Client: How does a small helical protein hold on to a surface of strands and loops where oily side chains lie among charges of both signs? Covering the oily parts helps, but burying a charge without a partner is costly. My target is a DUF2961 domain-containing protein from Chloroflexota.

Target sequence: MSPARKDYTPSVRPRARREQGQRRLTPNYPDPSEVKHLWVSEGYQNTAPHALVTPSTGRRLRVIRVRVHQLAADGHHFCEVYFGGSVNIGARPGKAVDYLRIPNLGTGETRTWGRGAGPLGEKNEPLSYRFTAAPSTSHKFIIEYTEER

Starting minibinder: SELEDRFLEPRQVFYEDPTPDNPHYVDIIIKIVKYRLKKREKATDDPEVLRSIKRTRRLIREYEEEQAQ

This is the structural model for those sequences.
């Protein structure tokens, strides 16, 4: 498998997700066929920001789920996930998507939003990540999202 | 953590060897929660939601006061 992000992720029919845990928001549910899935292996071993997903021109990313796994034993790590470029999510909580704990080799944390309820980026704004300490191994990211005008 | 469970959408957590909390972790989660409560407050007229937001803010203040001791 290529170590580069954006190894082509086949168009997989998105799994329909029933709304759950949503508060009293007026739901805006995209068509289930609009949900996109990205599966990518990332080989970066630094704390620099890296883009996971760049939306189509004029579109905004709406996150449904972000999950990250270590691919070899390297101890515990933390990953900031956010919209935009270099961002300290503590200083810019409006750009934050999540702050994920990554266990040594187990499946890590994941947070899942109902459709239309998750964090929404600005037009053309990428979904990005950074590790808070440099890992010595590769990771796999699994992202579910939609693109909205 | 209990704070995380009370203030954010639920997580599924799947690991055999629990990752210890980063010393900065809870502070970052609280900043995210505060921002999201502010946005929700502006987006709603529902008094039940507004009461829940006030209750959550009280719990955050209580936590922060305990950490300052």
């Amino acid at each position: 498998m290529s170590p580069a992000r954006k190894d082509y992720t086949p168009s997989v029919r998105p799994r329909a997700r029933r709304e759950q845990g949503q508060r009293r928001l007026t739901p805006n549910y995209p068509d289930p066929s609009e949900v996109k899935h990205l599966w990518v292996s990332e080989g970066y071993q630094n704390t620099a920001p890296h883009a996971l997903v760049t939306p189509s021109t004029g579109r905004r990313l709406r996150v449904i789920r972000v999950r990250v796994h270590q691919l070899a034993a390297d101890g515990h790590h933390f990953c900031e996930v956010y919209f935009g470029g270099s961002v300290n999510i503590g200083a810019r909580p409006g750009k934050a998507v999540d702050y994920l704990r990554i266990p040594n080799l187990g499946t890590g944390e994941t947070r899942t939003w109902g459709r239309g309820a998750g964090p929404l980026g600005e037009k053309n704004e990428p979904l990005s990540y950074r590790f808070t300490a440099a890992p010595s191994t590769s990771h796999k990211f699994i992202i579910e999202y939609t693109e909205e005008r | 953590s209990e704070l995380e469970d009370r203030f954010l959408e639920p997580r599924q957590v799947f690991y055999e060897d629990p990752t210890p909390d980063n010393p900065h972790y809870v502070d970052i989660i609280i900043k995210i929660v505060k921002y999201r409560l502010k946005k929700r407050e502006k987006a709603t007229d529902d008094p039940e939601v507004l009461r829940s937001i006030k209750r959550t803010r009280r719990l955050i203040r209580e936590y922060e006061e305990e950490q300052a001791q």

Consultant: Every structure and outcome here is a prediction, with no measured affinity behind it. Each candidate is compared with the reference, the best design so far. At first that is your starting binder, which has no reliable placement on the target, so its contacts are unknown.

Client: Take lysine in place of the binder's Tyr25, in the second helix.

Consultant: That is predicted to be damaging. The candidate also lacks a reliable placement, so no contact explains the cost of trading a ring for a flexible, charged chain.

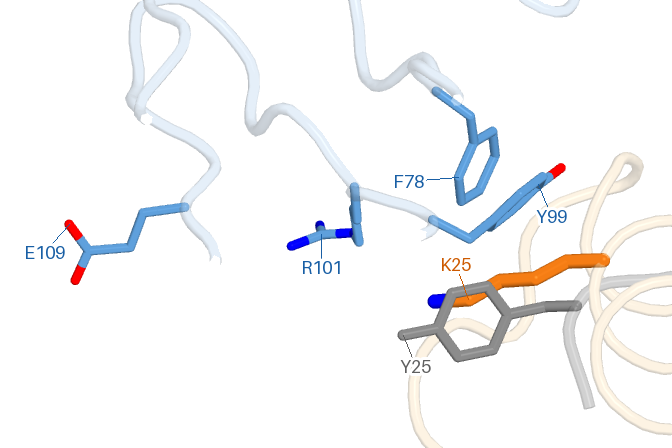
Lysine in place of Tyr25 near target Phe78, Tyr99, Arg101 and Glu109, with the old side chain gray, the new one orange and target residues blue. In every panel, a dashed line is a polar contact in that particular model; a bond that most other predictions lack is treated as absent in the text.

Client: What about aspartate in place of Arg36, further along that helix?

Consultant: The charge reversal is predicted to be damaging, and the binding mode stays uncertain. Aspartate is short and poorly suited to the middle of a helix, which may contribute.

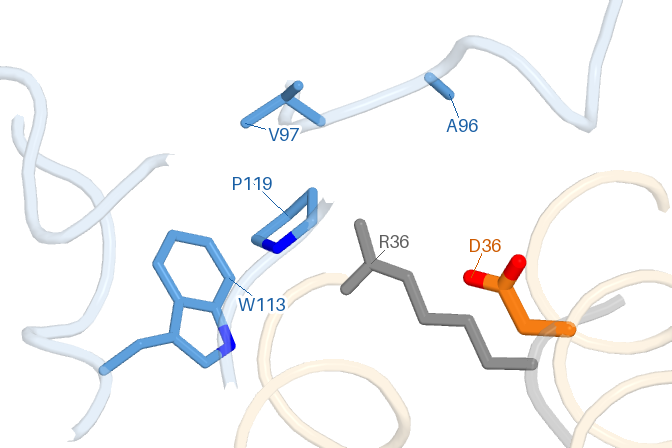
Aspartate in place of Arg36, with target Ala96, Val97, Trp113 and Pro119.

Client: And tryptophan in place of Phe14, in the first helix, with leucine in place of Ile28, in the second?

Consultant: Together they are predicted to be damaging. Both keep their hydrophobic character, but without a dependable pose or separate tests I can't blame either.

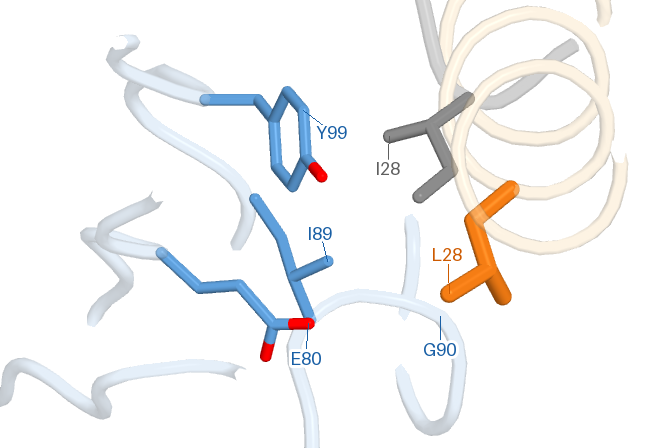
Leucine in place of Ile28, with target Glu80, Ile89, Gly90 and Tyr99.

Client: Suppose we put phenylalanine in place of Leu8, in the first helix.

Consultant: It is predicted to be tolerated, with no real change. The placement remains unresolved, and the starting binder is still the reference.

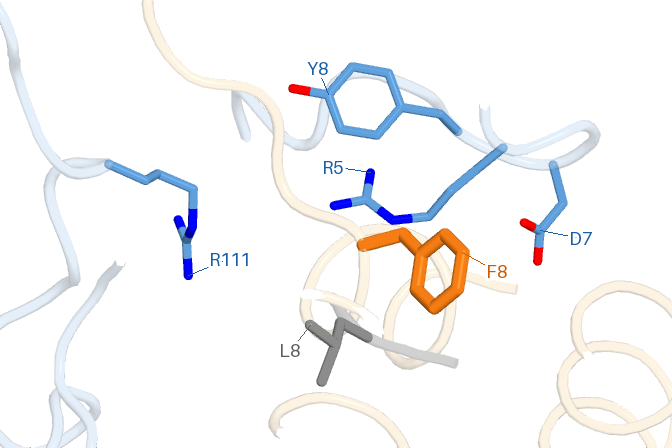
Phenylalanine in place of Leu8, with target Arg5, Asp7, Tyr8 and Arg111.

Client: How about valine in place of Thr19, in the connecting loop, plus lysine in place of Tyr35, in the second helix?

Consultant: This pair is predicted to be damaging. It removes a loop hydroxyl and an aromatic ring, but no trustworthy pose shows which matters.

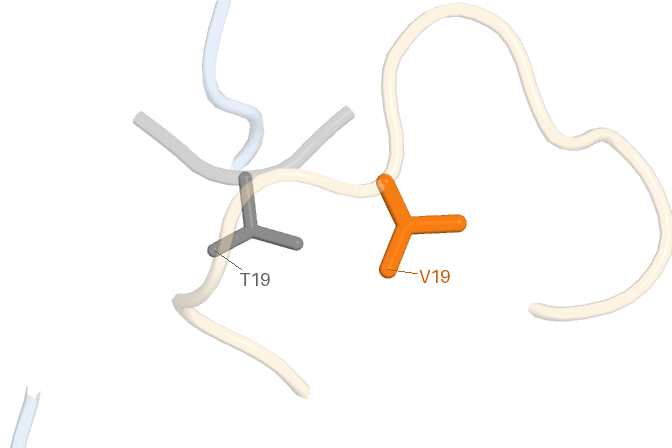
Valine in place of Thr19, with no target residue near enough to draw.

Client: What does glutamate in place of Asp21 do, at the start of the second helix?

Consultant: It is predicted to be strongly advantageous, and this candidate becomes the reference. The binder now has a defined pose, yet Glu21 makes no consistent contact with the target. I infer an indirect effect, perhaps because glutamate suits a helix better than aspartate does.

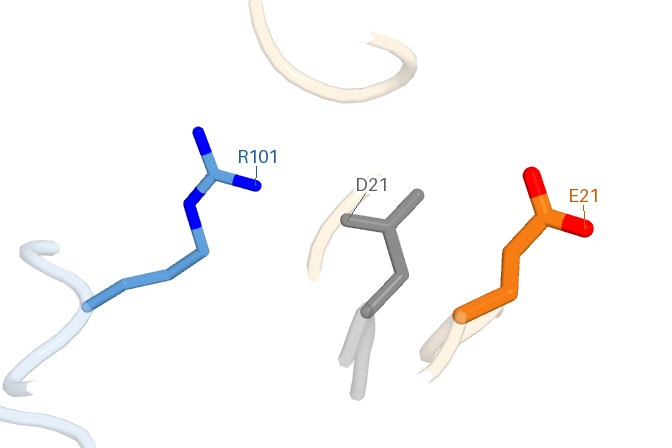
Glutamate in place of Asp21, with target Arg101.

Client: On that reference, consider glutamate in place of Asp17 with valine in place of Ile28. What do the old residues touch?

Consultant: Asp17, in the binder's loop, hydrogen-bonds to target His76, while Ile28 lies against target Ile89, Gly90 and Tyr99. The combination is predicted to be damaging. Glu17 loses the bond, and the smaller Val28 no longer reaches Gly90. As the pose shifts, binder Thr19 leaves His76, binder Ile32 meets Ile89, and binder Tyr25 trades its hydrogen bond with target Glu109 for one with the Tyr99 backbone. Either edit could be responsible.

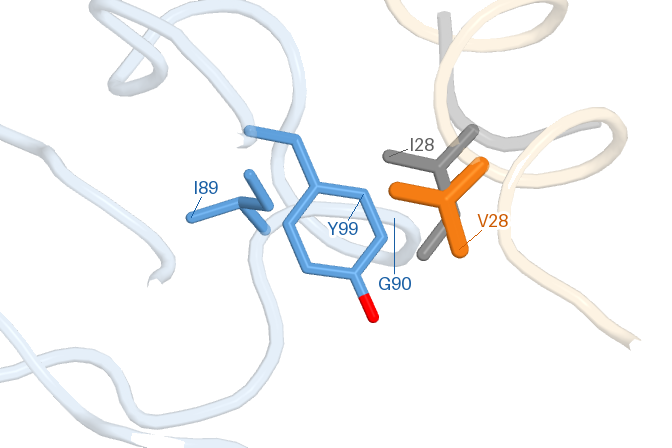
Valine in place of Ile28, with target Ile89, Gly90 and Tyr99.

Client: And threonine in place of Ile32, which rests on target Ala96 from the second helix?

Consultant: That is predicted to be severely damaging, and the binder loses its defined pose. A smaller side chain with a hydroxyl probably makes a poor cover for this nonpolar spot.

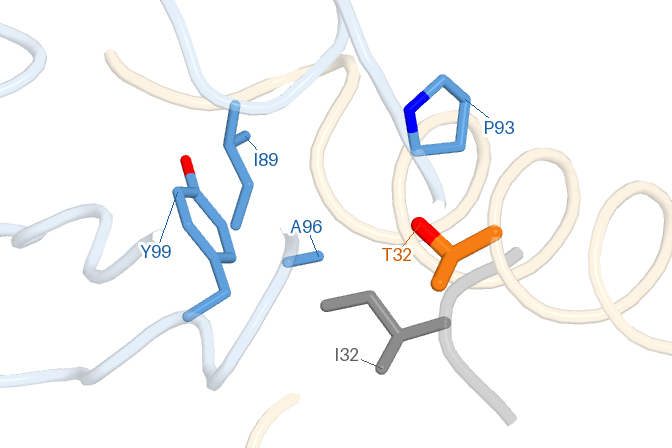
Threonine in place of Ile32, with target Ile89, Pro93, Ala96 and Tyr99.

Client: Glu2, early in the binder's first helix, has no regular target partner. What about tyrosine in place of Glu2?

Consultant: It is predicted to be very damaging. The tyrosine finds no partner either, but the pose moves, breaking the hydrogen bonds from binder Asp17 to target His76 and from binder Tyr25 to target Glu109. Local contacts don't explain why.

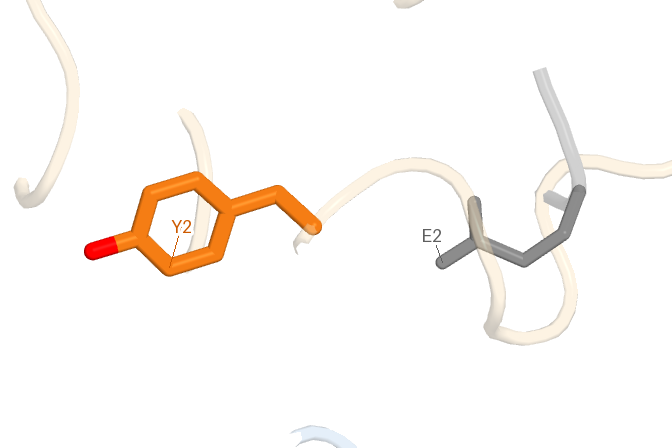
Tyrosine in place of Glu2, with no target residue within drawing range.

Client: Consider tryptophan in place of Tyr25 together with threonine in place of Ile32.

Consultant: Tyr25 nestles against target Phe78, Tyr99 and Arg101 and hydrogen-bonds to Glu109, while Ile32 touches Ala96. The candidate is predicted to be severely damaging to binding, with no reliable pose. Tryptophan lacks tyrosine's hydroxyl, but the threonine has a similar effect alone, so we can't judge the larger ring.

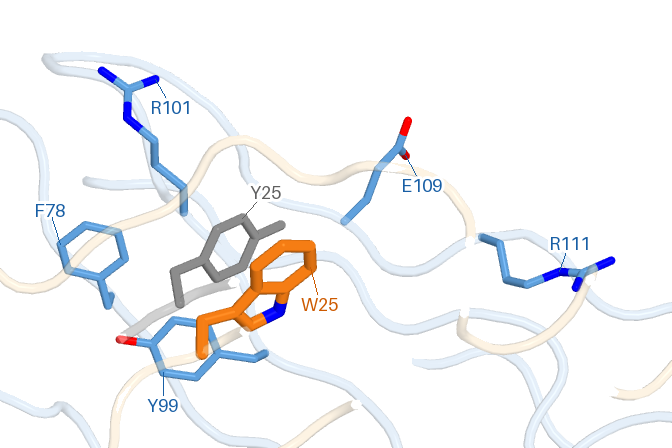
Tryptophan in place of Tyr25, with target Phe78, Tyr99, Arg101, Glu109 and Arg111.

Client: What of tyrosine in place of His24, a second-helix residue lying against target Tyr99?

Consultant: The edit is predicted to be damaging. Tyr24 keeps no stable contact and the binder shifts, so its Arg6 leaves target Arg111 and its Tyr25 loses the bond to Glu109. The bigger ring may not fit where histidine does.

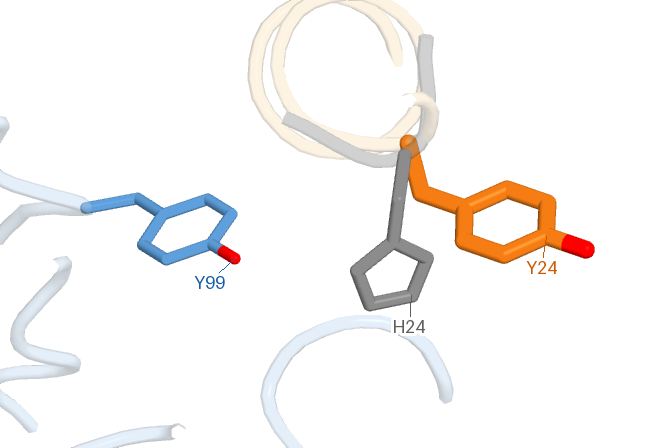
Tyrosine in place of His24, with target Tyr99.

Client: Try threonine in place of Pro18 with leucine in place of Tyr35.

Consultant: Pro18, in the loop, just grazes target His76, and Tyr35 covers target Pro93 and Gly94. These edits are predicted to be highly damaging, and the placement becomes uncertain. Leucine may be a poor substitute for a flat ring against proline and glycine, or the loop may need its proline's rigidity.

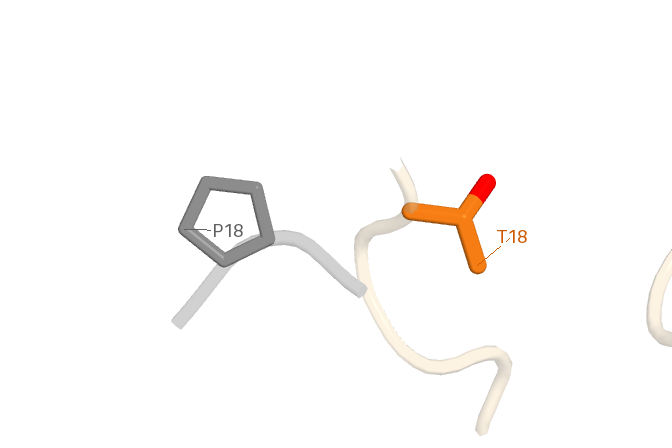
Threonine in place of Pro18, with no target residue close enough to show.

Client: How does alanine in place of Pro10 fare? That first-helix residue's backbone hydrogen-bonds to target Arg101.

Consultant: It is predicted to be strongly advantageous, giving a new reference that also keeps Glu21. Ala10 has no lasting target contact, and binder Asp17 and Thr19 leave target His76, while binder Ile32 gains contact with target Asp98. Proline disrupts helices and alanine favors them, so a more regular helix probably outweighs the lost bonds.

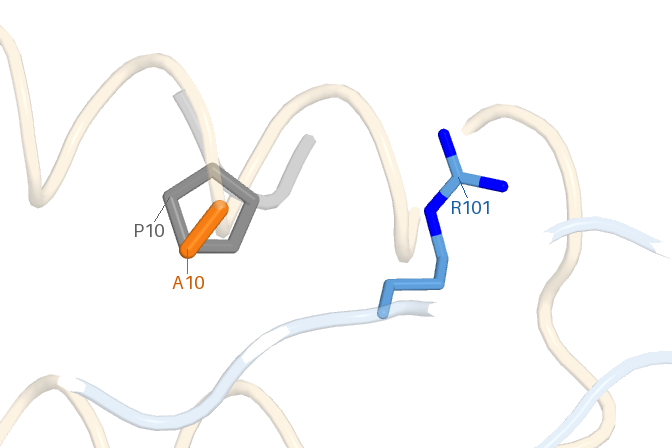
Alanine in place of Pro10, with target Arg101.

Client: What about asparagine in place of Arg6 along with phenylalanine in place of Ile29?

Consultant: Arg6, in the first helix, forms salt bridges with target Asp98 and Glu109, hydrogen-bonds to the Tyr99 backbone and lies against Arg111 despite their like charges. Ile29, in the second, touches Tyr99. The pair is predicted to be severely damaging, leaving no dependable pose. Short, neutral asparagine can't make those salt bridges, though crowding by phenylalanine could also be the cause.

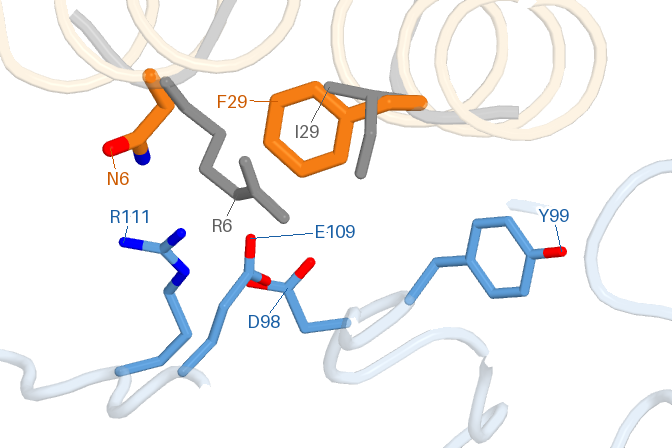
Asparagine in place of Arg6 and phenylalanine in place of Ile29, with target Asp98, Tyr99, Glu109 and Arg111.

Client: And glutamate in place of Lys39, a second-helix residue with no consistent target contact?

Consultant: The reversal is predicted to be tolerated, with little difference, so the reference stands. Glu39 doesn't engage the target either, which is presumably why the charge matters so little.

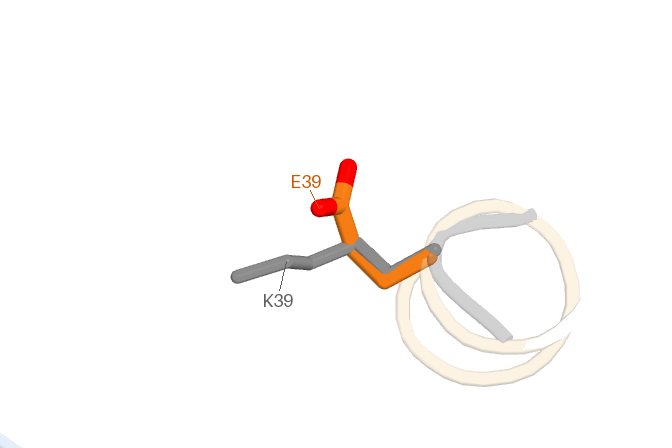
Glutamate in place of Lys39, with no target residue near enough to draw.

Client: Take serine in place of Thr19 and glutamate in place of Pro23. Neither old residue now holds a steady contact with the target.

Consultant: This candidate is predicted to be advantageous, and both edits join the reference. Neither new residue gains a partner, and binder Ile29 comes off target Tyr99, so contacts don't explain the gain. The loop and the start of the second helix may settle better, but I can't credit either edit alone.

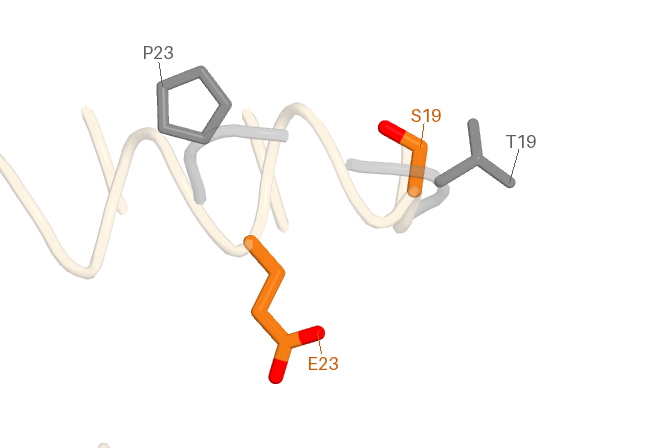
Serine in place of Thr19 and glutamate in place of Pro23, with no target residue within drawing range.

Client: What about methionine in place of Glu21, which now brushes target Phe78?

Consultant: It is predicted to be tolerated, with no clear gain, and glutamate stays. Met21 does lie against Phe78, but an added contact needn't improve a design. Both residues suit helices better than aspartate, so that preference may matter more here than charge.

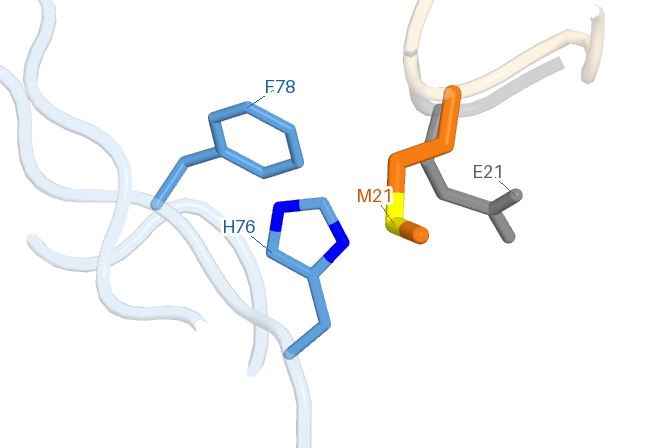
Methionine in place of Glu21, with target His76 and Phe78.

Client: Which design comes out best overall?

Consultant: The one carrying Ala10, Ser19, Glu21 and Glu23. It is predicted to bind far better than the start, with a confidently modelled interface.

Final sequence: SELEDRFLEARQVFYEDPSPENEHYVDIIIKIVKYRLKKREKATDDPEVLRSIKRTRRLIREYEEEQAQ

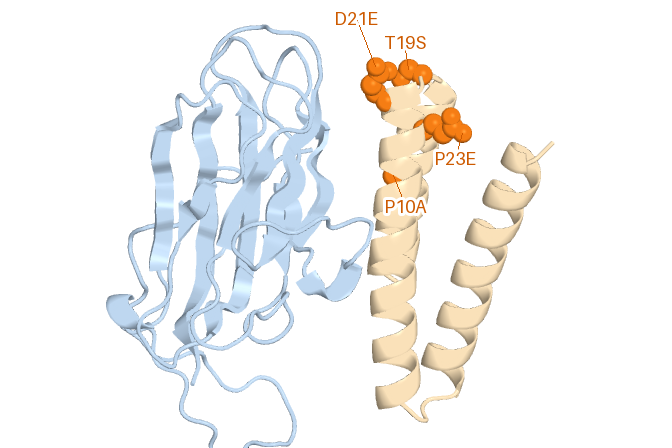
The whole final complex, with the target pale blue, the binder pale orange and side chains that differ from the start as orange spheres.

Client: So what does this target want from a binder?

Consultant: The predictions favor two well-formed helices with different jobs. The first supplies charge: binder Arg6 bridges target Asp98 and Glu109, and binder Glu9 pairs with target Arg111, although each also sits near a like charge. Binder Val13 adds a small nonpolar contact with target Arg101.

The second supplies most of the packing. Around target Tyr99, the models favor a compact ring at binder position 24, a branched hydrophobic chain at 28, and tyrosine at 25, which also reaches Phe78, Arg101 and Glu109. Further along, binder Ile32 covers target Ala96 and Asp98, binder Lys31 and Tyr35 cover the Gly90, Pro93 and Gly94 patch, and binder Arg36's long chain hydrogen-bonds to the backbone of Ala96 and Val97.

Single edits argue against threonine at 32, lysine at 25, aspartate at 36 and tyrosine at 2 or 24, while the cases for keeping Arg6, Ile28 and Tyr35 rest on contacts and paired edits. The predictions also favor helix-friendly residues over proline at 10 and aspartate at 21. The largest computed gains come from those two positions, probably by helping the binder present the contact residues it already has.